A minibinder against a putative nickel-responsive regulator

A proline, its ring closed back onto its own backbone, lay in a β-strand on the surface of the target, a putative nickel-responsive regulator from the Asgard group of archaea. The strands around it presented mostly nonpolar side chains, with some small hydroxyl-bearing and charged residues among them. The starting design, a 64-residue minibinder, laid its own strands across this face. All structures and binding outcomes described here were computed, and none was measured.

Target sequence: MNENFQRFSVSLPKRLLEEFDQVIKKLGMSRSDAIRKAMRDYIIRNTKLLTPMEGIVVGSITLILDHEQKHGILDELNELQHQHLEIINASLHIHLNETDCMLVLPVRGNAQKIKDLSITLQAMPEIKELKLTLVSAGEKLE

Starting binder sequence: MERVLEYYEDDELLDEREVEASGKRYKIYLFRKDPNTLRILILIYNEGSKKVIRYISKTLYFKQ

This is the structural model for those sequences.
Amino acid sequence: MNENFQRFSVSLPKRLLEEFDQVIKKLGMSRSDAIRKAMRDYIIRNTKLLTPMEGIVVGSITLILDHEQKHGILDELNELQHQHLEIINASLHIHLNETDCMLVLPVRGNAQKIKDLSITLQAMPEIKELKLTLVSAGEKLE
Amino acid sequence: MERVLEYYEDDELLDEREVEASGKRYKIYLFRKDPNTLRILILIYNEGSKKVIRYISKTLYFKQ
Repeated sequence: MNENFQRFSVSLPKRLLEEFDQVIKKLGMSRSDAIRKAMRDYIIRNTKLLTPMEGIVVGSITLILDHEQKHGILDELNELQHQHLEIINASLHIHLNETDCMLVLPVRGNAQKIKDLSITLQAMPEIKELKLTLVSAGEKLE
Repeated sequence: MERVLEYYEDDELLDEREVEASGKRYKIYLFRKDPNTLRILILIYNEGSKKVIRYISKTLYFKQ
């Protein structure tokens, strides 16, 4: 039955719970099922950030950001890229709508430096989503 | 399969992801052509359609 199940409780804003309940009702899910799925997704997403990789890695950072909320955010991101030229080769800027854009940053270099950059970017309020993909390049930096 | 994807059939697929926004769907591919060359392909669709309406591609070379 429930031999390996555990229970816990959380305190959260009423409005957040109401919004959550509306979404899961539309999806036909119970709270328990939705929370378990959300926790699994969170674990998967963040475990990749924590997985060690050796040597040189290649990949990309994909961002979705609001560029109309804060004056100068695109200039700020451009300056950040210039500060990390050893790992960023170029960027692709795609306008999604009047307020949002997608920025794709191809990266190559030391895995921890790239992960640190991703953490810095993810902490910026204008960044709505960030996804990092890294694979081993099979070579060492010289 | 889209015809543009045939140009990348010999590349190593490193990542594939999808973003939906403003009535469009963006399929983003990261390819490795060789150890020093990455290629990015973005296919753009109207939401609900299987037909590519536009694509963006870029080839990136790394110093060795």

1. The first round changed Ile56 of the binder to lysine. The isoleucine, in the fourth strand, only grazed the target's Ile94. Applied to the starting design, Ile56Lys yielded a binder predicted to be about equivalent. The lysine rested against Ile94, and small adjustments elsewhere included a contact between the binder's Ile42 and the target's Leu92. The hydrocarbon stem of lysine could probably stand in for a nonpolar side chain at such a lightly engaged position. The starting design was retained.

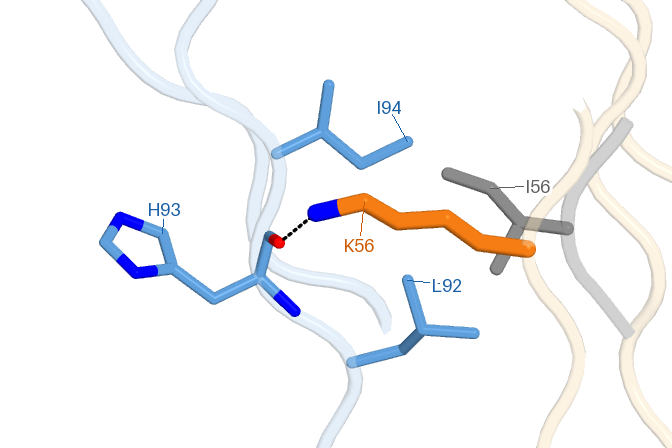
Ile56Lys beside the target's Leu92, His93 and Ile94, with the old side chain in gray, the new one in orange and target residues in blue. Here and below, any dashes link polar atoms that lie close in one sampled model; the text goes by what most predictions agree on, which may be fewer bonds.

2. Ile28Tyr replaced a residue in the binder's second strand that lay against the target's Met102. The variant's affinity was estimated to be close to that of the best design so far. Tyrosine gave up Met102, touched the target's Val104 and formed a hydrogen bond with the target's Ser60. The new interactions apparently did no more than repay the loss of the old one, and the change was not kept.

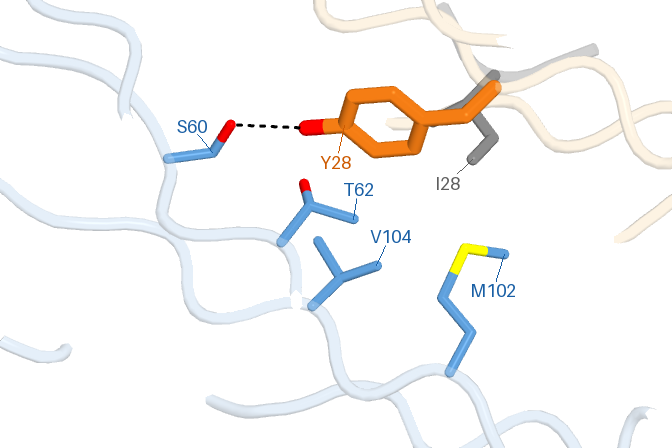
Ile28Tyr with the target's Ser60, Thr62, Met102 and Val104.

3. Leu60Ala shortened a side chain in the binder's fourth strand that met the target's strand proline, Pro106. In the prediction, affinity rose far above that of the best design so far. Alanine still reached Pro106. In addition, the binder's Leu38 now touched that proline, its Ile42 met the target's Leu92, and the backbone of its Pro35 formed a hydrogen bond with the target's Arg108. A proline ring has little freedom to move aside, so the leucine had probably held the two surfaces apart, whereas a methyl group let them settle together. This variant became the best design so far.

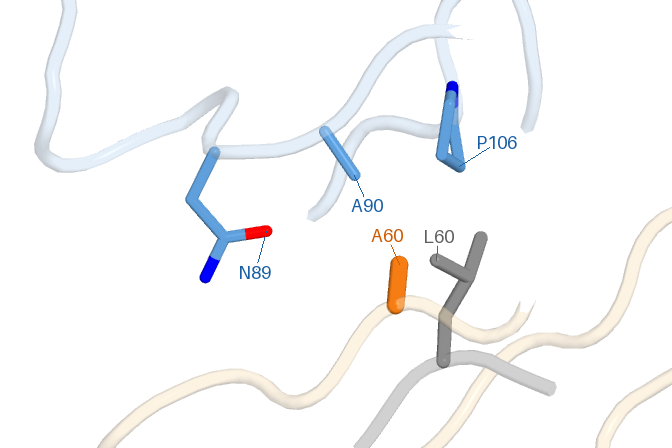
Leu60Ala with the target's Asn89, Ala90 and Pro106.

4. Ile40Phe put an aromatic ring in the binder's third strand, where isoleucine had touched the target's Leu92, Val104 and Pro106. The binder with this change was a far weaker predicted hit than the best design so far. Phenylalanine retained Val104 and Pro106 but exchanged Leu92 for the target's Ser60. The binder's Val19 and Tyr26 both lost the target's Met102, and its Leu14 lost the target's Val58. New salt bridges, from the binder's Asp15 and Arg17 to the target's Lys131 and Glu129 respectively, did not compensate. The ring was probably too bulky and disturbed the fit around it. Isoleucine was retained.

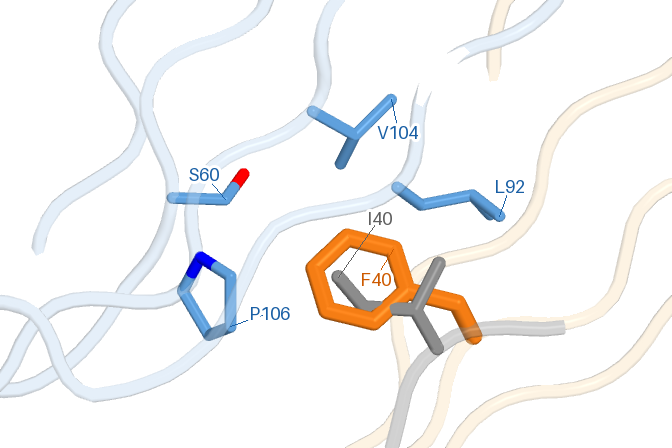
Ile40Phe with the target's Ser60, Leu92, Val104 and Pro106.

5. Ile28Val trimmed a carbon from the binder side chain that lay against the target's Met102. Introduced into the best design so far, it produced no net change in predicted binding. Valine kept the methionine contact, although the binder's Tyr26 lost its own. Since a smaller and a larger residue had both been tolerated, position 28 seemed to demand no exact shape. The change was set aside.

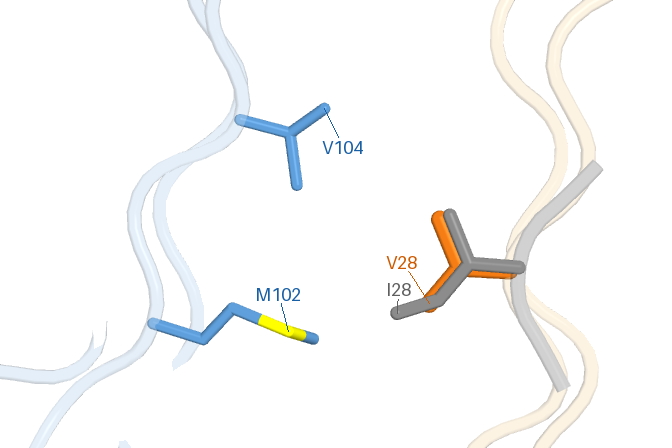
Ile28Val with the target's Met102 and Val104.

6. Ile40Leu moved the branch point of the binder side chain that spanned the target's Leu92, Val104 and Pro106. Applied to this binder, the change yielded a design predicted to bind about as well as the best so far. Leucine preserved those contacts, while the binder's Leu14 slipped from the target's Val135 and its Leu30 from the target's Ser60. Set beside the phenylalanine result, this suggested that volume mattered more here than branching. Ile40 stayed.

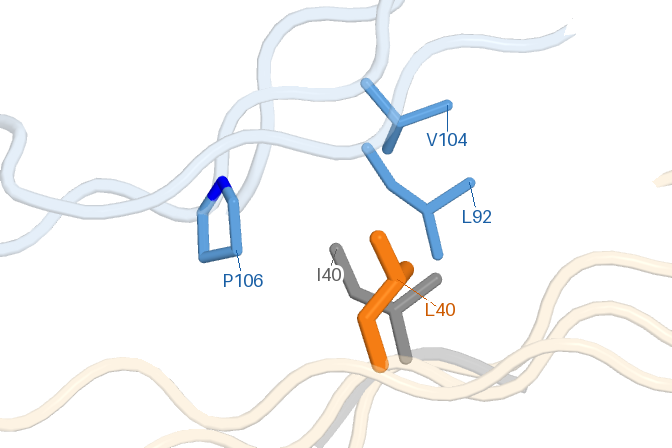
Ile40Leu with the target's Leu92, Val104 and Pro106.

7. This round combined Arg17His and Lys58Leu. In the binder's first strand, Arg17 had lain against the target's Lys131 and formed a hydrogen bond with its Thr133. In the fourth strand, Lys58 had touched the target's Ala90 and Leu92. The variant's affinity was estimated to be far lower than that of the best design so far. Histidine stayed against Lys131 but bonded to the target's Thr62 instead of Thr133, while leucine kept Leu92 and traded Ala90 for Pro106. The binder's Leu14 and Phe62 also lost the target's Val58 and Asn89, respectively. Reduced positive charge or crowding at the proline might have been responsible, but the effects of the two changes could not be separated. Neither was kept.

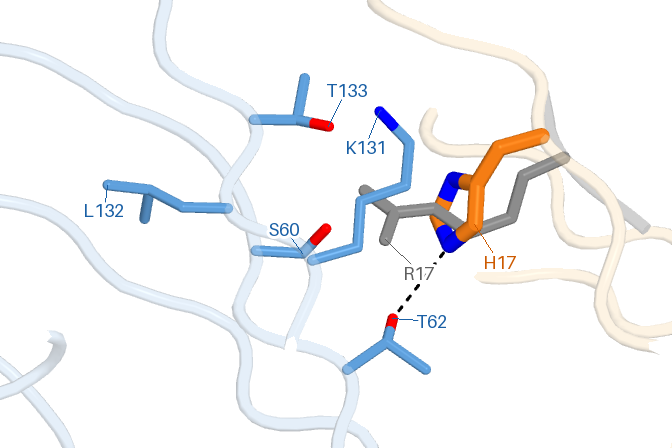
Arg17His with the target's Ser60, Thr62, Lys131, Leu132 and Thr133.

8. Leu14Glu and Tyr26Thr were made together. Leu14, in the binder's first strand, had covered the target's Val58 and Val135, and Tyr26, in the second, had spread over the target's Ile94, Leu96 and Met102. Predicted affinity sank far below that of the best design so far. The variant could not be placed reliably on the target, so its contacts were unknown. A carboxylate facing valines would be costly, and threonine could hardly cover as much surface as tyrosine, so either change or both might have done the damage. The pair was discarded.

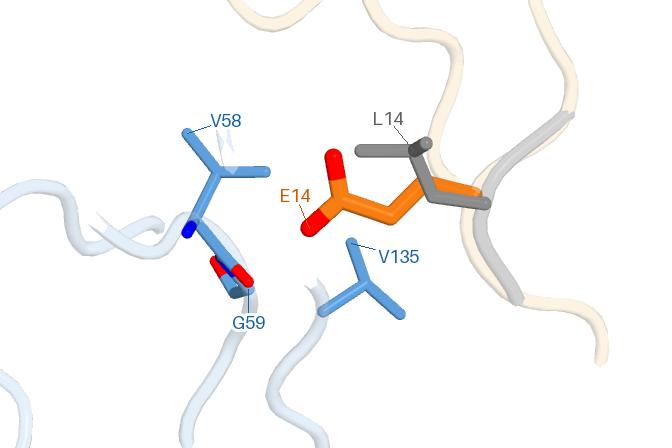
Leu14Glu, with the variant laid onto the earlier design's pose, near the target's Val58, Gly59 and Val135.

9. Glu20Ile replaced a residue in the binder's first strand that had no consistent contact with the target. The resulting binder was predicted to be a hit comparable to the best design so far. Isoleucine found no steady partner either. Successive side chains in a strand point in opposite directions, and with the binder's Val19 and Ala21 facing the target, position 20 presumably faced away. Glutamate was retained.

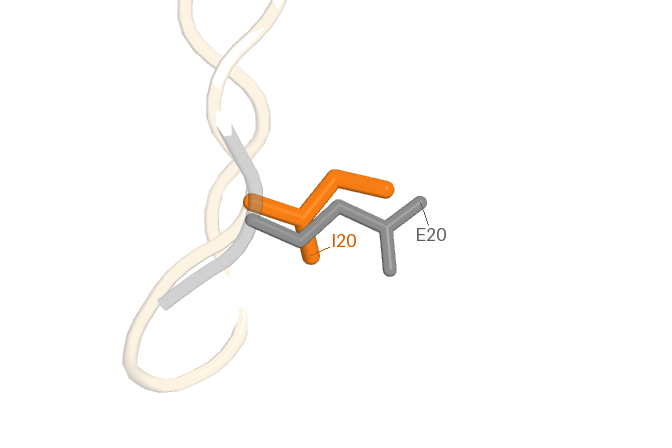
Glu20Ile, with no target residue close enough to be drawn.

10. Ala60Met placed a long, flexible side chain where the binder's alanine met the target's Pro106. Introduced into the best design so far, it produced a large loss in predicted binding. Methionine still touched the proline, and the backbone of the binder's Lys63 gained a hydrogen bond to the target's Arg108, but the binder's Ile56 lost the target's Leu92. Leucine and methionine had now both fared much worse than alanine, which suggested that there was little room here even for a pliable chain. Ala60 stayed.

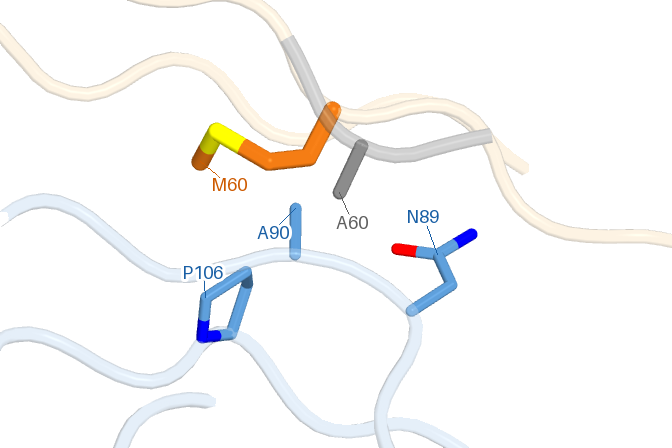
Ala60Met with the target's Asn89, Ala90 and Pro106.

11. Phe62Trp enlarged an aromatic residue in the binder's terminal loop, where phenylalanine had rested against the target's Asn89, Val107 and Arg108. Applied to this binder, the change yielded a tighter predicted binder of the target. Tryptophan kept those partners and extended to the target's Ile87 and Pro106, although the binder's Leu14 lost the target's Val58. The broader indole ring probably covered surface that phenylalanine had left exposed, and a loop may have accommodated bulk more readily than the strand positions 40 and 60. The change was carried forward.

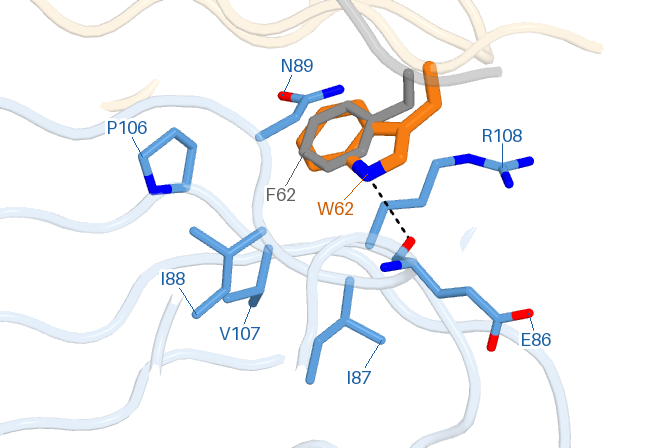
Phe62Trp with the target's Glu86, Ile87, Ile88, Asn89, Pro106, Val107 and Arg108.

12. Asp15Val was paired with Ser57Asp. Asp15, in the binder's first strand, had lain against the target's Thr133 and formed a hydrogen bond with it, whereas Ser57, in the fourth, only brushed the target's Leu92. The variant's affinity was estimated to be lower than that of the best design so far. Valine touched Thr133 without the hydrogen bond, and the new aspartate remained at the fringe of Leu92. Other contacts shifted both ways: the binder's Leu14 regained the target's Val58, for example, while its Val19 lost the target's Ile64. The missing hydrogen bond was a plausible cause, but so was the negative charge at position 57. Both changes were dropped.

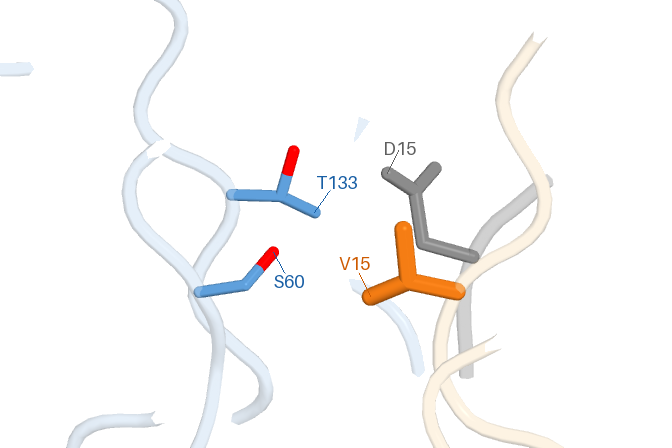
Asp15Val with the target's Ser60 and Thr133.

13. Lys58Glu reversed the charge of the binder residue that lay along the target's Ala90 and Leu92. Predicted affinity fell far below that of the best design so far. Glutamate touched the same residues, so the contacts did not explain the result. A longer-range electrostatic effect was possible, as was a need for lysine's longer hydrocarbon stem. Either would be consistent with round 7, in which this lysine had also been removed. Lys58 was retained.

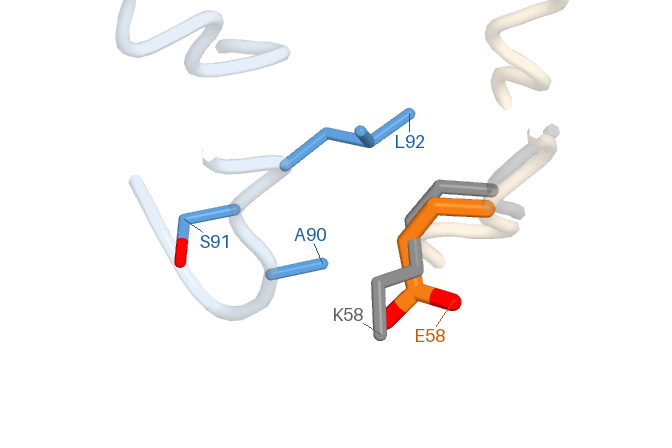
Lys58Glu with the target's Ala90, Ser91 and Leu92.

14. Ile42Leu exchanged isomers in the binder's third strand, at a position touching the target's Leu92 and Ile94. The binder with this change was a comparable hit to the best design so far in the prediction. Leucine kept the same partners, and the binder's Arg17 gained a contact with the target's Thr62. As at position 40, either aliphatic shape appeared to serve. The change was not adopted.

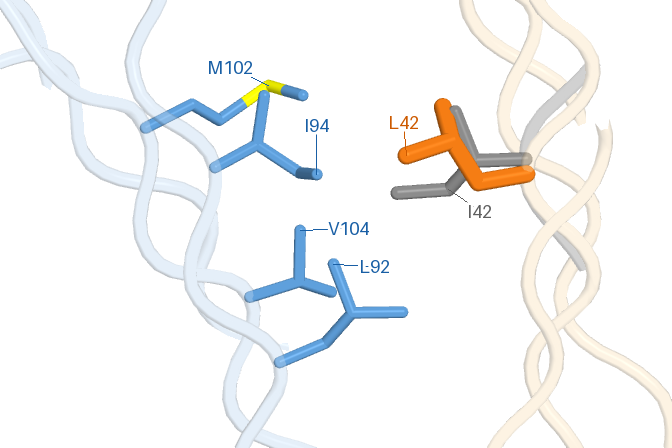
Ile42Leu with the target's Leu92, Ile94, Met102 and Val104.

15. Val19Ala and Tyr61Ser reduced two binder side chains at once. Val19, in the first strand, had touched the target's Ile64 and Met102, and Tyr61, in the fourth, had bonded through its backbone to the target's Asn89. Introduced into the best design so far, the pair produced a loss in predicted binding. Alanine lost Ile64 and scarcely reached Met102. Serine preserved the backbone hydrogen bond, and the binder's Trp62 gained one to the backbone of the target's Ile87. Poorer nonpolar contact at position 19 was the more visible explanation, though tyrosine might also have supported the binder's own strand. Neither change was kept.

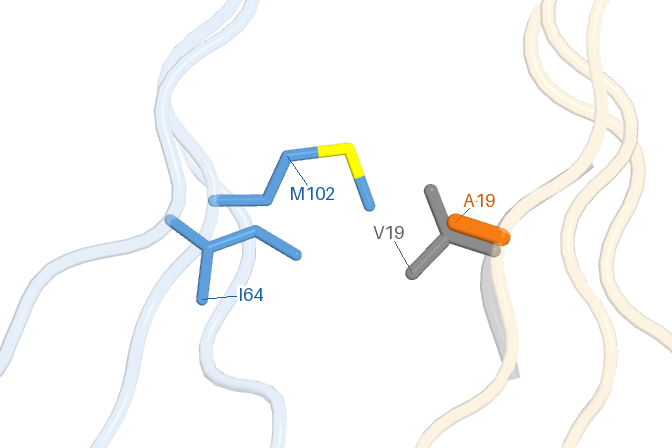
Val19Ala with the target's Ile64 and Met102.

16. This round combined Arg17Tyr with Ile56Lys. The binder's Arg17 had lain against the target's Lys131 and bonded to its Thr133, while the binder's Ile56 by now touched the target's Leu92 and Ile94. Applied together, the changes yielded a binder predicted to be tighter than the best design so far. Tyrosine gave up the Thr133 bond, rested against Lys131 and the target's Thr62, and formed a hydrogen bond with the latter. Lys56 kept the isoleucine's partners. Elsewhere, the binder's Lys58 gained the target's Ser91 and its Val19 lost the target's Ile64. An aromatic ring might have suited the stem of Lys131 better than another positive side chain did. The neutral result of Ile56Lys in round 1 also pointed toward the tyrosine, but it came from an earlier design and could not settle the credit. Both changes were carried forward.

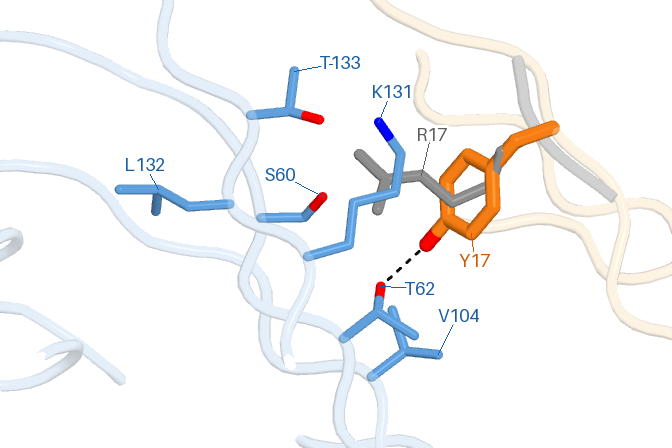
Arg17Tyr with the target's Ser60, Thr62, Val104, Lys131, Leu132 and Thr133.

17. Met1Asn was made together with Asp15Asn. The binder's Met1 had no lasting contact with the target, whereas its Asp15 now formed a salt bridge with the target's Lys131 as well as the hydrogen bond with Thr133. The variant's affinity was estimated to be lower than that of the best design so far. Asn1 likewise found no partner, and Asn15 kept the hydrogen bond but lost the salt bridge. Removal of the charge was the likelier cause, although an indirect effect of the terminal change could not be excluded. The pair was set aside.

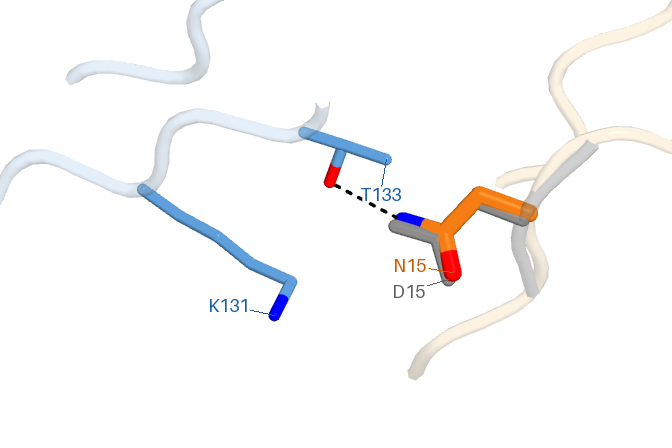
Asp15Asn with the target's Lys131 and Thr133.

18. Ile40Leu was tried again, in a binder whose Ile40 now touched the target's Val104 and Pro106. Predicted affinity stayed about level with that of the best design so far. Leucine held those contacts and also reached the target's Leu92, without evident benefit. As in round 6, the two isomers seemed interchangeable, and isoleucine was retained.

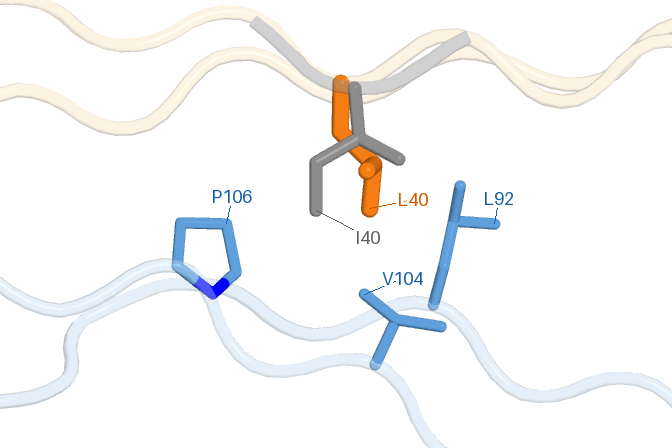
Ile40Leu with the target's Leu92, Val104 and Pro106.

The best design overall came from round 16 and carried Arg17Tyr, Ile56Lys, Leu60Ala and Phe62Trp. It was predicted to bind far better than the starting design, and its interface was modelled with confidence.

Final binder sequence: MERVLEYYEDDELLDEYEVEASGKRYKIYLFRKDPNTLRILILIYNEGSKKVIRYKSKTAYWKQ

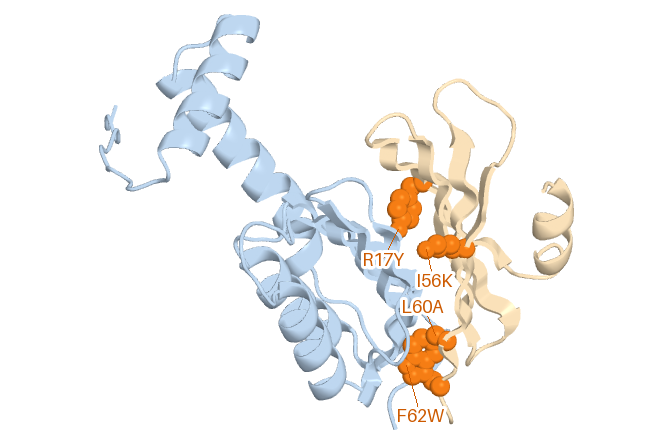
The whole final complex, with the target in pale blue, the binder in pale orange and the side chains that differ from the start as orange spheres.

The predictions favored, above all, a close fit around the target's Pro106. This meant alanine at binder position 60, isoleucine or leucine at 40, and tryptophan at 62, reaching across to the target's Ile87, Asn89, Val107 and Arg108. Along the target's Leu92 and Ile94, they accepted isoleucine or leucine at binder position 42 and isoleucine or lysine at 56, and strongly preferred lysine to glutamate at 58. Binder position 28 was permissive, and position 20 appeared to contribute little.

On the less certain evidence of paired changes, the predictions favored aspartate at binder position 15 and tyrosine at 17, facing the target's Thr62, Lys131 and Thr133. They also favored keeping the binder's Leu14 against the target's Val135, and its Val19 and Tyr26 over the nonpolar patch around the target's Met102. The changes most clearly disfavored were a long side chain at binder position 60, phenylalanine at 40 and glutamate at 58.